The target is bacterial holo-[acyl-carrier-protein] synthase, which attaches a phosphopantetheine arm to acyl carrier protein.

Target sequence: MIVGIGTDIVEISRIKHAVEKWGKRFLKKIFTEKEISYCYRKKDPFPHLAVRFAAKEAVIKALSSEDRGIKIGNLRSIEILNHPTGKPCINLLENLEAFFEDKFIIHLTLSHERSYAIATVVLERKN

Starting antibody Fv: VH: EVQLVQSGAEVKKPGSSVKVSCKASGYTFSNSYISWVRQAPGQGLEWMGEIMLFFDLIYYAQKFQGRVTITADESTSTAYMELSSLRSEDTAVYYCARDRPFETALAYWGQGTLVTVSS VL: NFMLTQPHSVSESPGKTVTISCTRSSGSIGAQTVQWYQQRPGSAPTTVIYRNSERPSGVPDRFSGSIDSSSNSASLTISGLKTEDEADYYCQSIDSSAQEAVFGGGTKLTVL

A model of the two together, with the target as the first chain:
Amino acid sequence: MIVGIGTDIVEISRIKHAVEKWGKRFLKKIFTEKEISYCYRKKDPFPHLAVRFAAKEAVIKALSSEDRGIKIGNLRSIEILNHPTGKPCINLLENLEAFFEDKFIIHLTLSHERSYAIATVVLERKN
Amino acid sequence: EVQLVQSGAEVKKPGSSVKVSCKASGYTFSNSYISWVRQAPGQGLEWMGEIMLFFDLIYYAQKFQGRVTITADESTSTAYMELSSLRSEDTAVYYCARDRPFETALAYWGQGTLVTVSS
Amino acid sequence: NFMLTQPHSVSESPGKTVTISCTRSSGSIGAQTVQWYQQRPGSAPTTVIYRNSERPSGVPDRFSGSIDSSSNSASLTISGLKTEDEADYYCQSIDSSAQEAVFGGGTKLTVL
């Protein structure tokens, strides 16, 4: 049963300008080392960073529409990875992993264009 | 017309805390970064910290780490800076300033809030 | 951590050109952008230069900024000096490793 939906859109330039101002320390506050490494293997890392930020925010929005008891302490605990095929997936870290494996399936789609990145999350309860 | 309007002057005793407000208008509050800068009488500018509202991230100057807390209330478009364990050396004018994502500069400044710490 | 060093004061006559220096103590001046702020007595600072050399809307083009990697410094140059330019000037940059904004000590400009 679908119990939450979240969507987020972000201007790619916001990520770029934050990196220009605060450098790697900004990146490390939001993204895991795996996410940073993946994005910086691309010619232009900023669309890929932006869409991962949007995905993290979309997860939070999907959770807020269903359950106010789940606290996400930082965005790094929602890790956006890619399968070898290139398909995106969500890896939940810390205390979130056990909670979600038992109760929820998370569906994710990502897209970006020249100026914007968007992510949509569907939260499905296991039953 | 971006405006940053700060709370009024305060007189505090050593060991107490002060909380200065900075109400923003004329732009979308969540699209900006708010920095806090102070200036002791006759002295230069000293950066205290910044809140990046869009990312919900906060940076503190090491000198103030543990004594300063920066927060924001998006519903009222207001940023706050609280400085605890006040000392006479904390007597200063406290400014909030808006940093635009595209300019990396403190483009708009509040009028300043004088905080006097005396026994 | 690094410091930004400015001369304590500079003075010059109306109509002339003045240059205020801002020297970075460690690491490259070019590692992060440099901003310049003007503060008149009793007033909040205002931005006169950002991103090393860009002017905000409303700032006269007689204000210019530059960086020099050989001296590891930034400079604010004010040509056609006017009495209204008499103020304190602060350079500012970012120490991204320490996660701090860094201000120079300030320069008092006197227009004689």

The site is mostly helical. It combines hydrophobic target residues, including Trp22, Phe26 and Phe53, with the basic Arg14, Lys21, Arg25 and Lys29. Numbering runs sequentially along each chain and follows no antibody scheme. All structures and outcomes here are computed, not measured, so real binding may differ. Each variant is made from and compared with the template, the best design so far.

## Variant 1

Q: Can the heavy-chain Phe55Arg variant out-bind the template?

A: No, it is predicted to fall far short. In CDR-H2, Phe55 nestles among target Arg14, Ile15, Ala18, Phe26, Ile30 and Phe53. With arginine, no reliable complex emerges, probably because this greasy pocket accommodates a charge poorly.

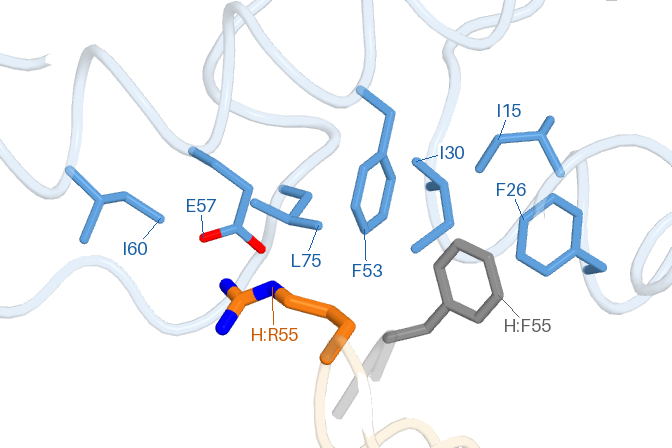
Heavy-chain Phe55Arg, with the old side chain gray, the new one orange, and target residues including Ile15, Phe26 and Phe53 blue. Throughout, dashed lines are the polar contacts of just the one model drawn; some don't hold up in repeat predictions, and the text doesn't count them.

## Variant 2

Q: Does heavy-chain Phe55Ser/Leu57Val/Phe102Leu improve, impair or maintain binding?

A: It likely impairs it severely. Phe55 fills the pocket, Leu57 lies against target Phe26, Lys29 and Ile30, and Phe102 in CDR-H3 only grazes the target. Shrinking the first two may explain why the variant finds no clear placement, though no mutation is isolated.

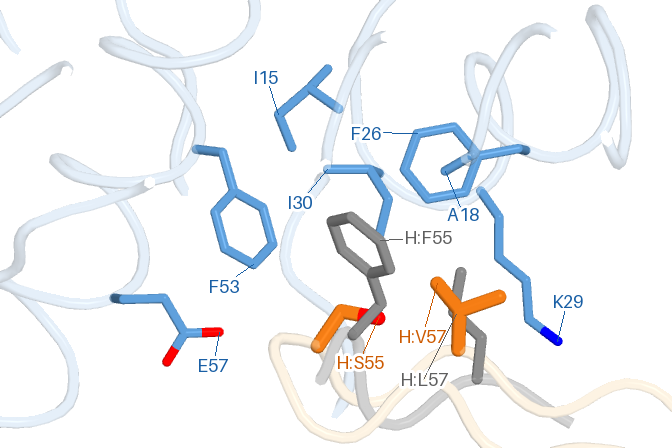
Heavy-chain Phe55Ser/Leu57Val with target Phe26, Lys29, Ile30 and Phe53.

## Variant 3

Q: What is the effect of heavy-chain Phe55Ile on binding?

A: Strongly negative, by prediction. The ring's pocket contacts give way to an uncertain pose. Hydrophobicity alone seems insufficient, as a short, branched side chain may lack the reach.

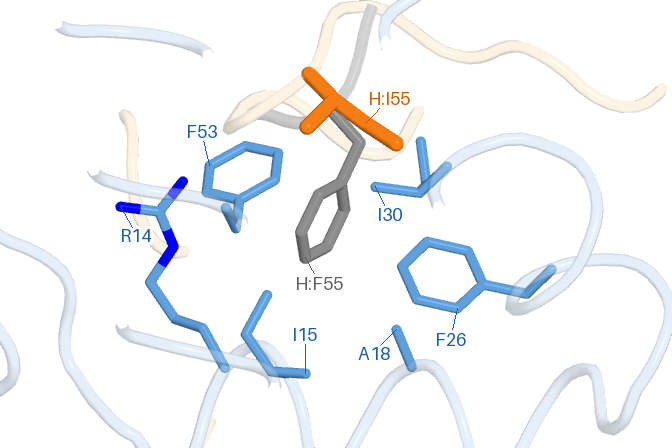
Heavy-chain Phe55Ile with target Ile15, Ala18, Phe26 and Phe53.

## Variant 4

Q: Can light-chain Gln99Leu out-bind the template?

A: No, the prediction is roughly a tie. Both side chains rest against target Arg25 from CDR-L3, suggesting that the amide adds little. The template is unchanged.

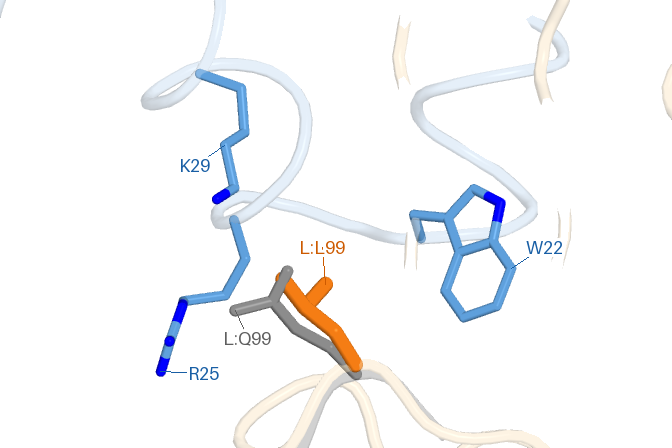
Light-chain Gln99Leu with target Trp22, Arg25 and Lys29.

## Variant 5

Q: Does heavy-chain Phe54Trp improve, impair or maintain binding?

A: It is expected to impair it greatly. Phe54 in CDR-H2 fits against target Val10, Arg14 and Phe53, whereas tryptophan yields no dependable pose. The larger ring may be hard to accommodate.

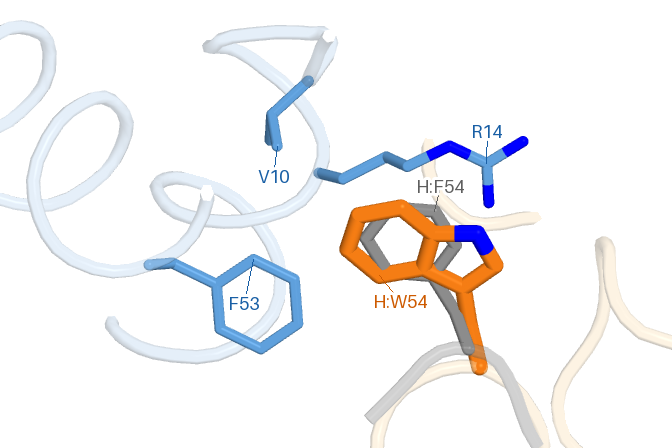
Heavy-chain Phe54Trp with target Val10, Arg14 and Phe53.

## Variant 6

Q: What is the effect of heavy-chain Phe55Met/Tyr59Trp with light-chain Ile94Asp?

A: About neutral for predicted binding, so the template stays. Met55 keeps much of the pocket but loses target Ala18 and Ile30. Heavy-chain position 59 moves from target Trp22 to Lys29, and light-chain position 94 lets go of target Lys21 and Trp22. Long, flexible methionine may stand in for the ring, but the other mutations and a changed pose make that uncertain.

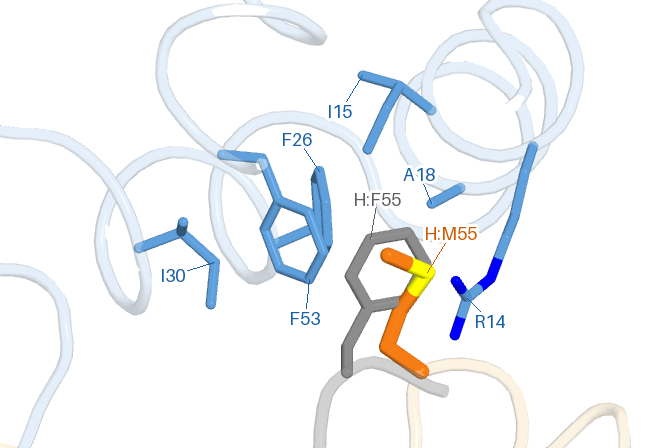
Heavy-chain Phe55Met with target Arg14, Ile15, Phe26 and Phe53.

## Variant 7

Q: Can heavy-chain Thr104Glu out-bind the template?

A: No, its modelled binding falls short. Thr104 in CDR-H3 has no consistent target contact, yet glutamate leaves the pose in doubt. The contacts do not explain this result.

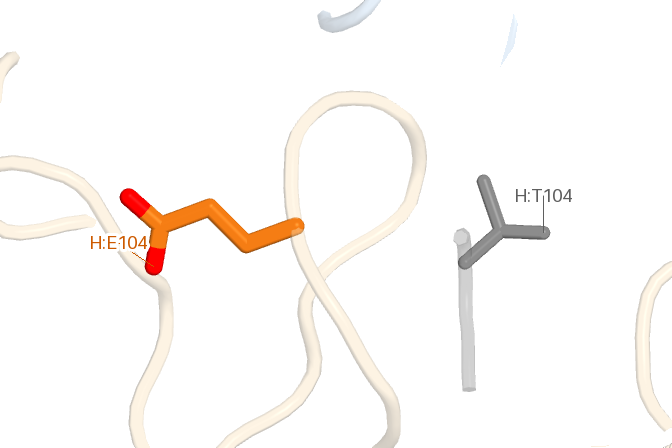
Heavy-chain Thr104Glu, with the old binder laid onto the new pose and no target residue near enough to draw.

## Variant 8

Q: Does heavy-chain Phe54Tyr/Tyr59Arg improve, impair or maintain binding?

A: A large impairment is predicted. In the template, Phe54 meets target Val10, Arg14 and Phe53, and Tyr59 meets target Trp22. The variant has no convincing pose. A buried hydroxyl or a positive charge beside this basic surface could be responsible.

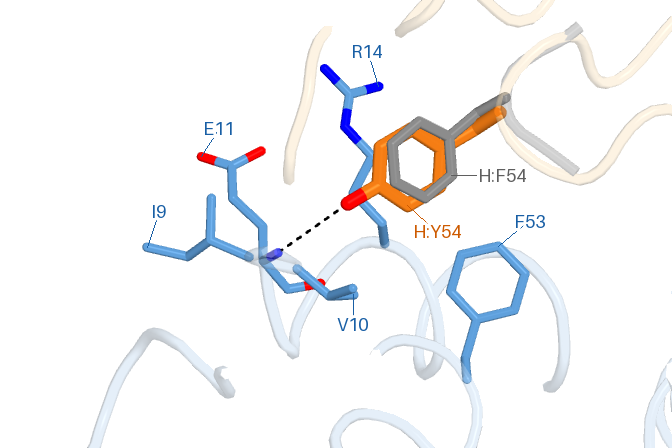
Heavy-chain Phe54Tyr with target Val10, Arg14 and Phe53.

## Variant 9

Q: What is the effect of heavy-chain Tyr59Ala on binding?

A: Sharply negative in the prediction. Alanine removes the CDR-H2 ring that leans on target Trp22, and the antibody is no longer placed reliably. Bulk here appears to matter.

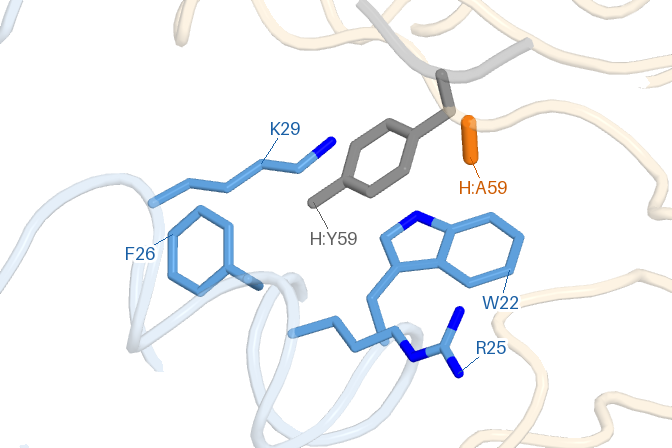
Heavy-chain Tyr59Ala with target Trp22, Arg25, Phe26 and Lys29.

## Variant 10

Q: Can heavy-chain Glu50Arg/Leu57Phe/Asp99Glu out-bind the template?

A: No, it is computed to fall well short. Glu50 in CDR-H2 and Asp99 in CDR-H3 both form salt bridges with target Lys21, and Glu50 hydrogen-bonds to target Trp22. No trustworthy pose remains. Arginine plausibly repels the lysine, although the other two mutations may contribute.

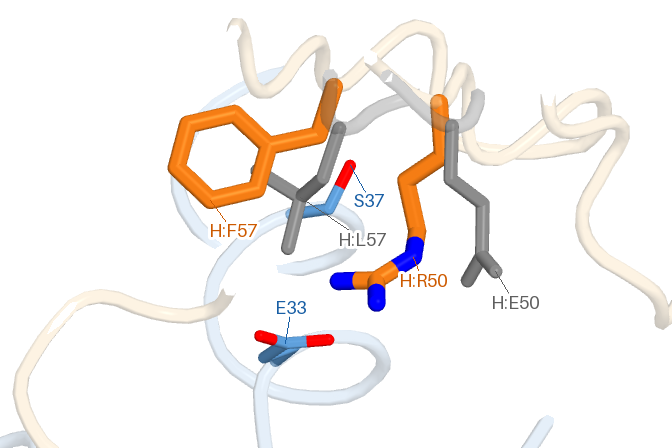
Heavy-chain Glu50Arg/Leu57Phe with target Glu33 and Ser37, the old binder laid onto the new pose.

## Variant 11

Q: Does heavy-chain Tyr33Phe/Glu50Asp/Leu57Tyr improve, impair or maintain binding?

A: It likely impairs it greatly. Tyr33 in CDR-H1 only brushes the target, while Glu50 pairs with target Lys21 and Leu57 sits against target Phe26, Lys29 and Ile30. The pose becomes uncertain, perhaps because aspartate is too short or tyrosine too bulky.

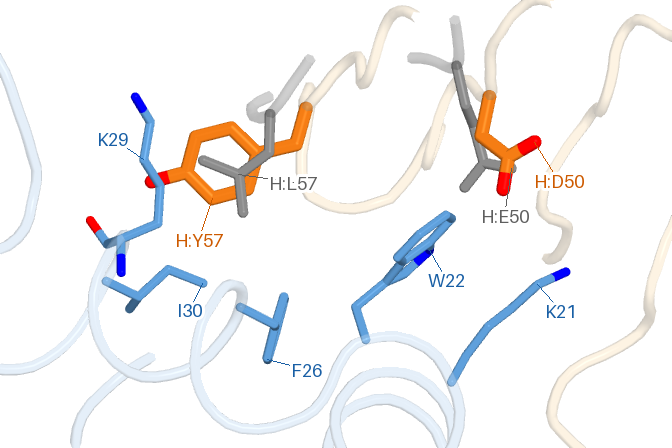
Heavy-chain Glu50Asp/Leu57Tyr with target Lys21, Trp22, Phe26 and Lys29.

## Variant 12

Q: What is the effect of heavy-chain Phe102Leu with light-chain Gln99Ala?

A: Positive for predicted binding, and this becomes the template. Phe102 skims target Glu11 and Ser13, while leucine skims only Ser13. Light-chain Ala99 keeps the contact with target Arg25, which heavy-chain Tyr59 now also reaches. Smaller side chains may let the surfaces settle closer, but neither mutation can be credited alone.

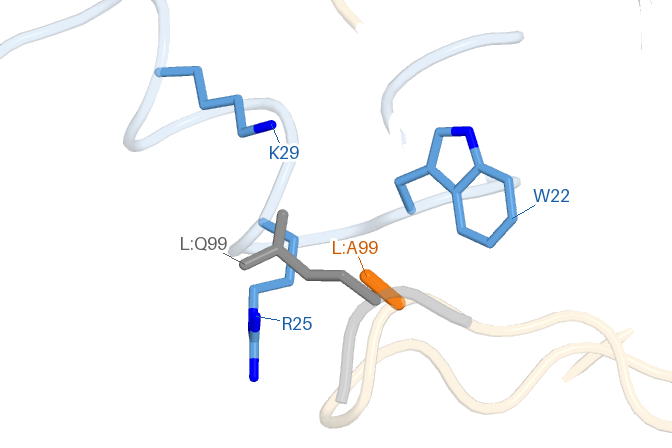
Light-chain Gln99Ala with target Trp22, Arg25 and Lys29.

## Variant 13

Q: Can light-chain Ser96Gln out-bind the template?

A: Yes, it is predicted to, and the mutation is carried forward. Ser96 in CDR-L3 hydrogen-bonds to the backbone of target Lys21. Glutamine keeps that bond, adds one to the backbone of target Glu20, and lies against Lys21 and Trp22. Its longer reach probably suits the exposed carbonyls near the helix end.

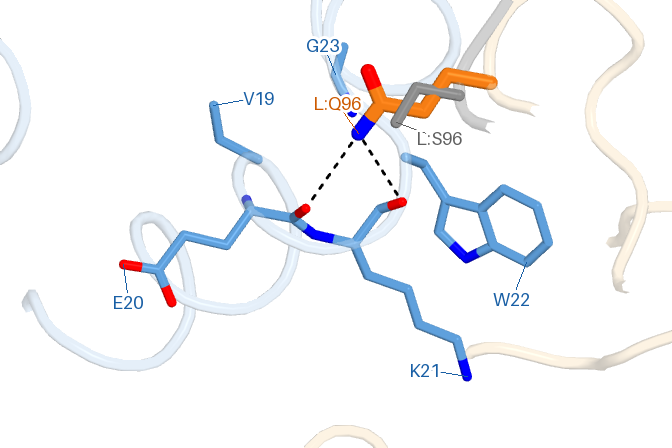
Light-chain Ser96Gln with target Glu20, Lys21 and Trp22.

## Variant 14

Q: Does heavy-chain Tyr33Glu/Asp99Phe with light-chain Ile94Met improve, impair or maintain binding?

A: It likely improves it, and all three mutations join the template. Where Tyr33 rests on target Lys21, glutamate forms a salt bridge and also hydrogen-bonds to target His17. Heavy-chain position 99 trades its own bridge for packing against that lysine, while light-chain Met94 retains target Lys21 and Trp22.

Elsewhere, light-chain Gln32 and Gln96 gain hydrogen bonds to the target backbone, and heavy-chain Asn31 and Glu50 lose theirs to target Arg14 and Trp22. Relocating the acid may preserve charge pairing while letting a ring cover the lysine's hydrocarbon stem, though the mutations are only tested together.

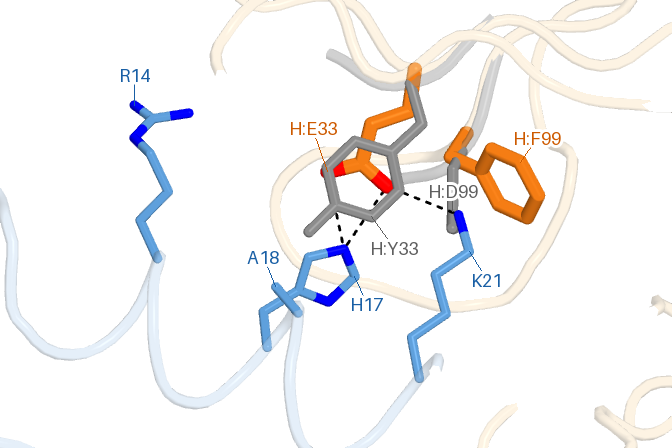
Heavy-chain Tyr33Glu/Asp99Phe with target Arg14, His17, Ala18 and Lys21.

## Variant 15

Q: What is the effect of heavy-chain Met52Ile/Tyr59Val with light-chain Gln96Gly?

A: Strongly negative for modelled binding. All three original residues touch target Trp22, and Gln96 also bonds to the backbone of target Val19 and Glu20. The variant has no credible pose, possibly because the enclosure around the tryptophan opens on several sides.

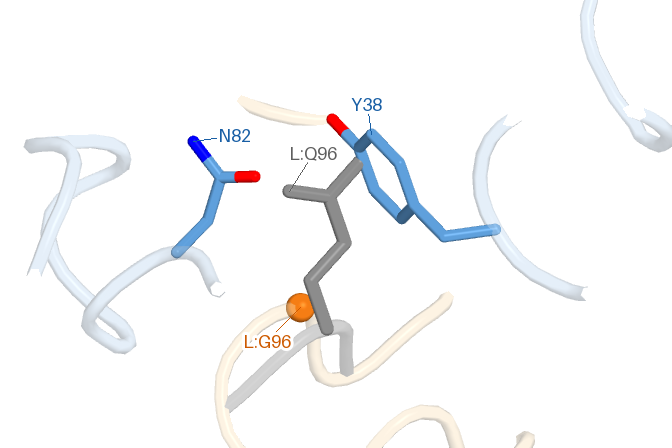
Light-chain Gln96Gly with target Tyr38 and Asn82, the old binder laid onto the new pose.

## Variant 16

Q: Can heavy-chain Phe54Trp/Phe55Tyr with light-chain Ser97His out-bind the template?

A: No, it is expected to fall far short. Trp54 keeps target Arg14 and Phe53 but loses Val10. Tyr55 stays in the pocket and bonds to the backbone of target Arg14, while light-chain His97 preserves a backbone hydrogen bond to target Arg25. With so much retained, the contacts hardly explain the size of the drop, though the enlarged rings may fit poorly.

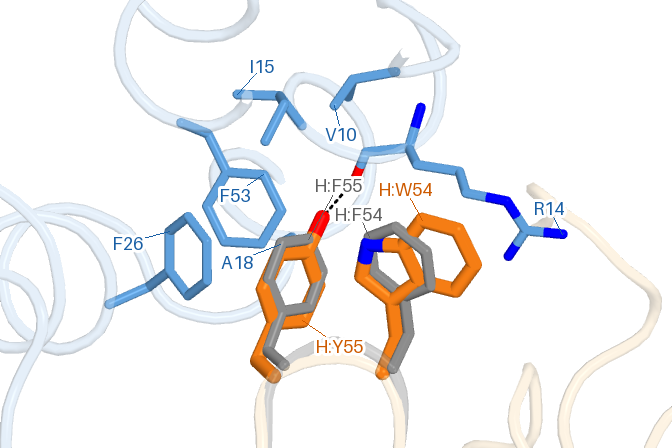
Heavy-chain Phe54Trp/Phe55Tyr with target Val10, Arg14, Phe26 and Phe53.

## What the target wants

Variant 14 is the best overall, with predicted binding far better than the starting design's. It carries heavy-chain Tyr33Glu/Asp99Phe/Phe102Leu and light-chain Ile94Met/Ser96Gln/Gln99Ala.

Final sequence: VH: EVQLVQSGAEVKKPGSSVKVSCKASGYTFSNSEISWVRQAPGQGLEWMGEIMLFFDLIYYAQKFQGRVTITADESTSTAYMELSSLRSEDTAVYYCARFRPLETALAYWGQGTLVTVSS VL: NFMLTQPHSVSESPGKTVTISCTRSSGSIGAQTVQWYQQRPGSAPTTVIYRNSERPSGVPDRFSGSIDSSSNSASLTISGLKTEDEADYYCQSMDQSAAEAVFGGGTKLTVL

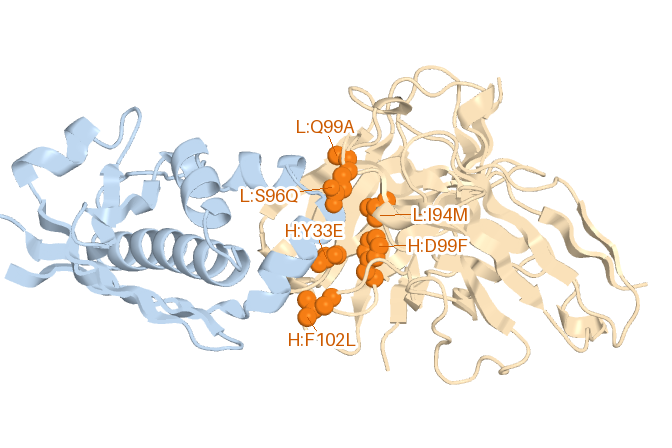
The final complex, with the target pale blue, the binder pale orange, and side chains that differ from the start as orange spheres.

The predictions favor a hydrophobic CDR-H2, with heavy-chain Phe54, Phe55 and Leu57 covering the patch around target Phe26 and Phe53. They also favor enclosing target Trp22 with substantial side chains, notably heavy-chain Tyr59 alongside Trp47 and Met52.

Around target Lys21, the preferred arrangement has glutamates at heavy-chain positions 33 and 50, with heavy-chain Phe99 and light-chain Met94 packed against it. Light-chain position 96 does best with a long hydrogen-bond donor that reaches the target backbone, while heavy-chain 102 and light-chain 99 accept smaller residues.

The predictions disfavor a charged or short side chain at heavy-chain 55, a larger ring at 54, loss of the ring at 59, and glutamate at 104. Replacing heavy-chain Glu50 or Leu57 also looks risky, although that evidence comes only from combined mutations.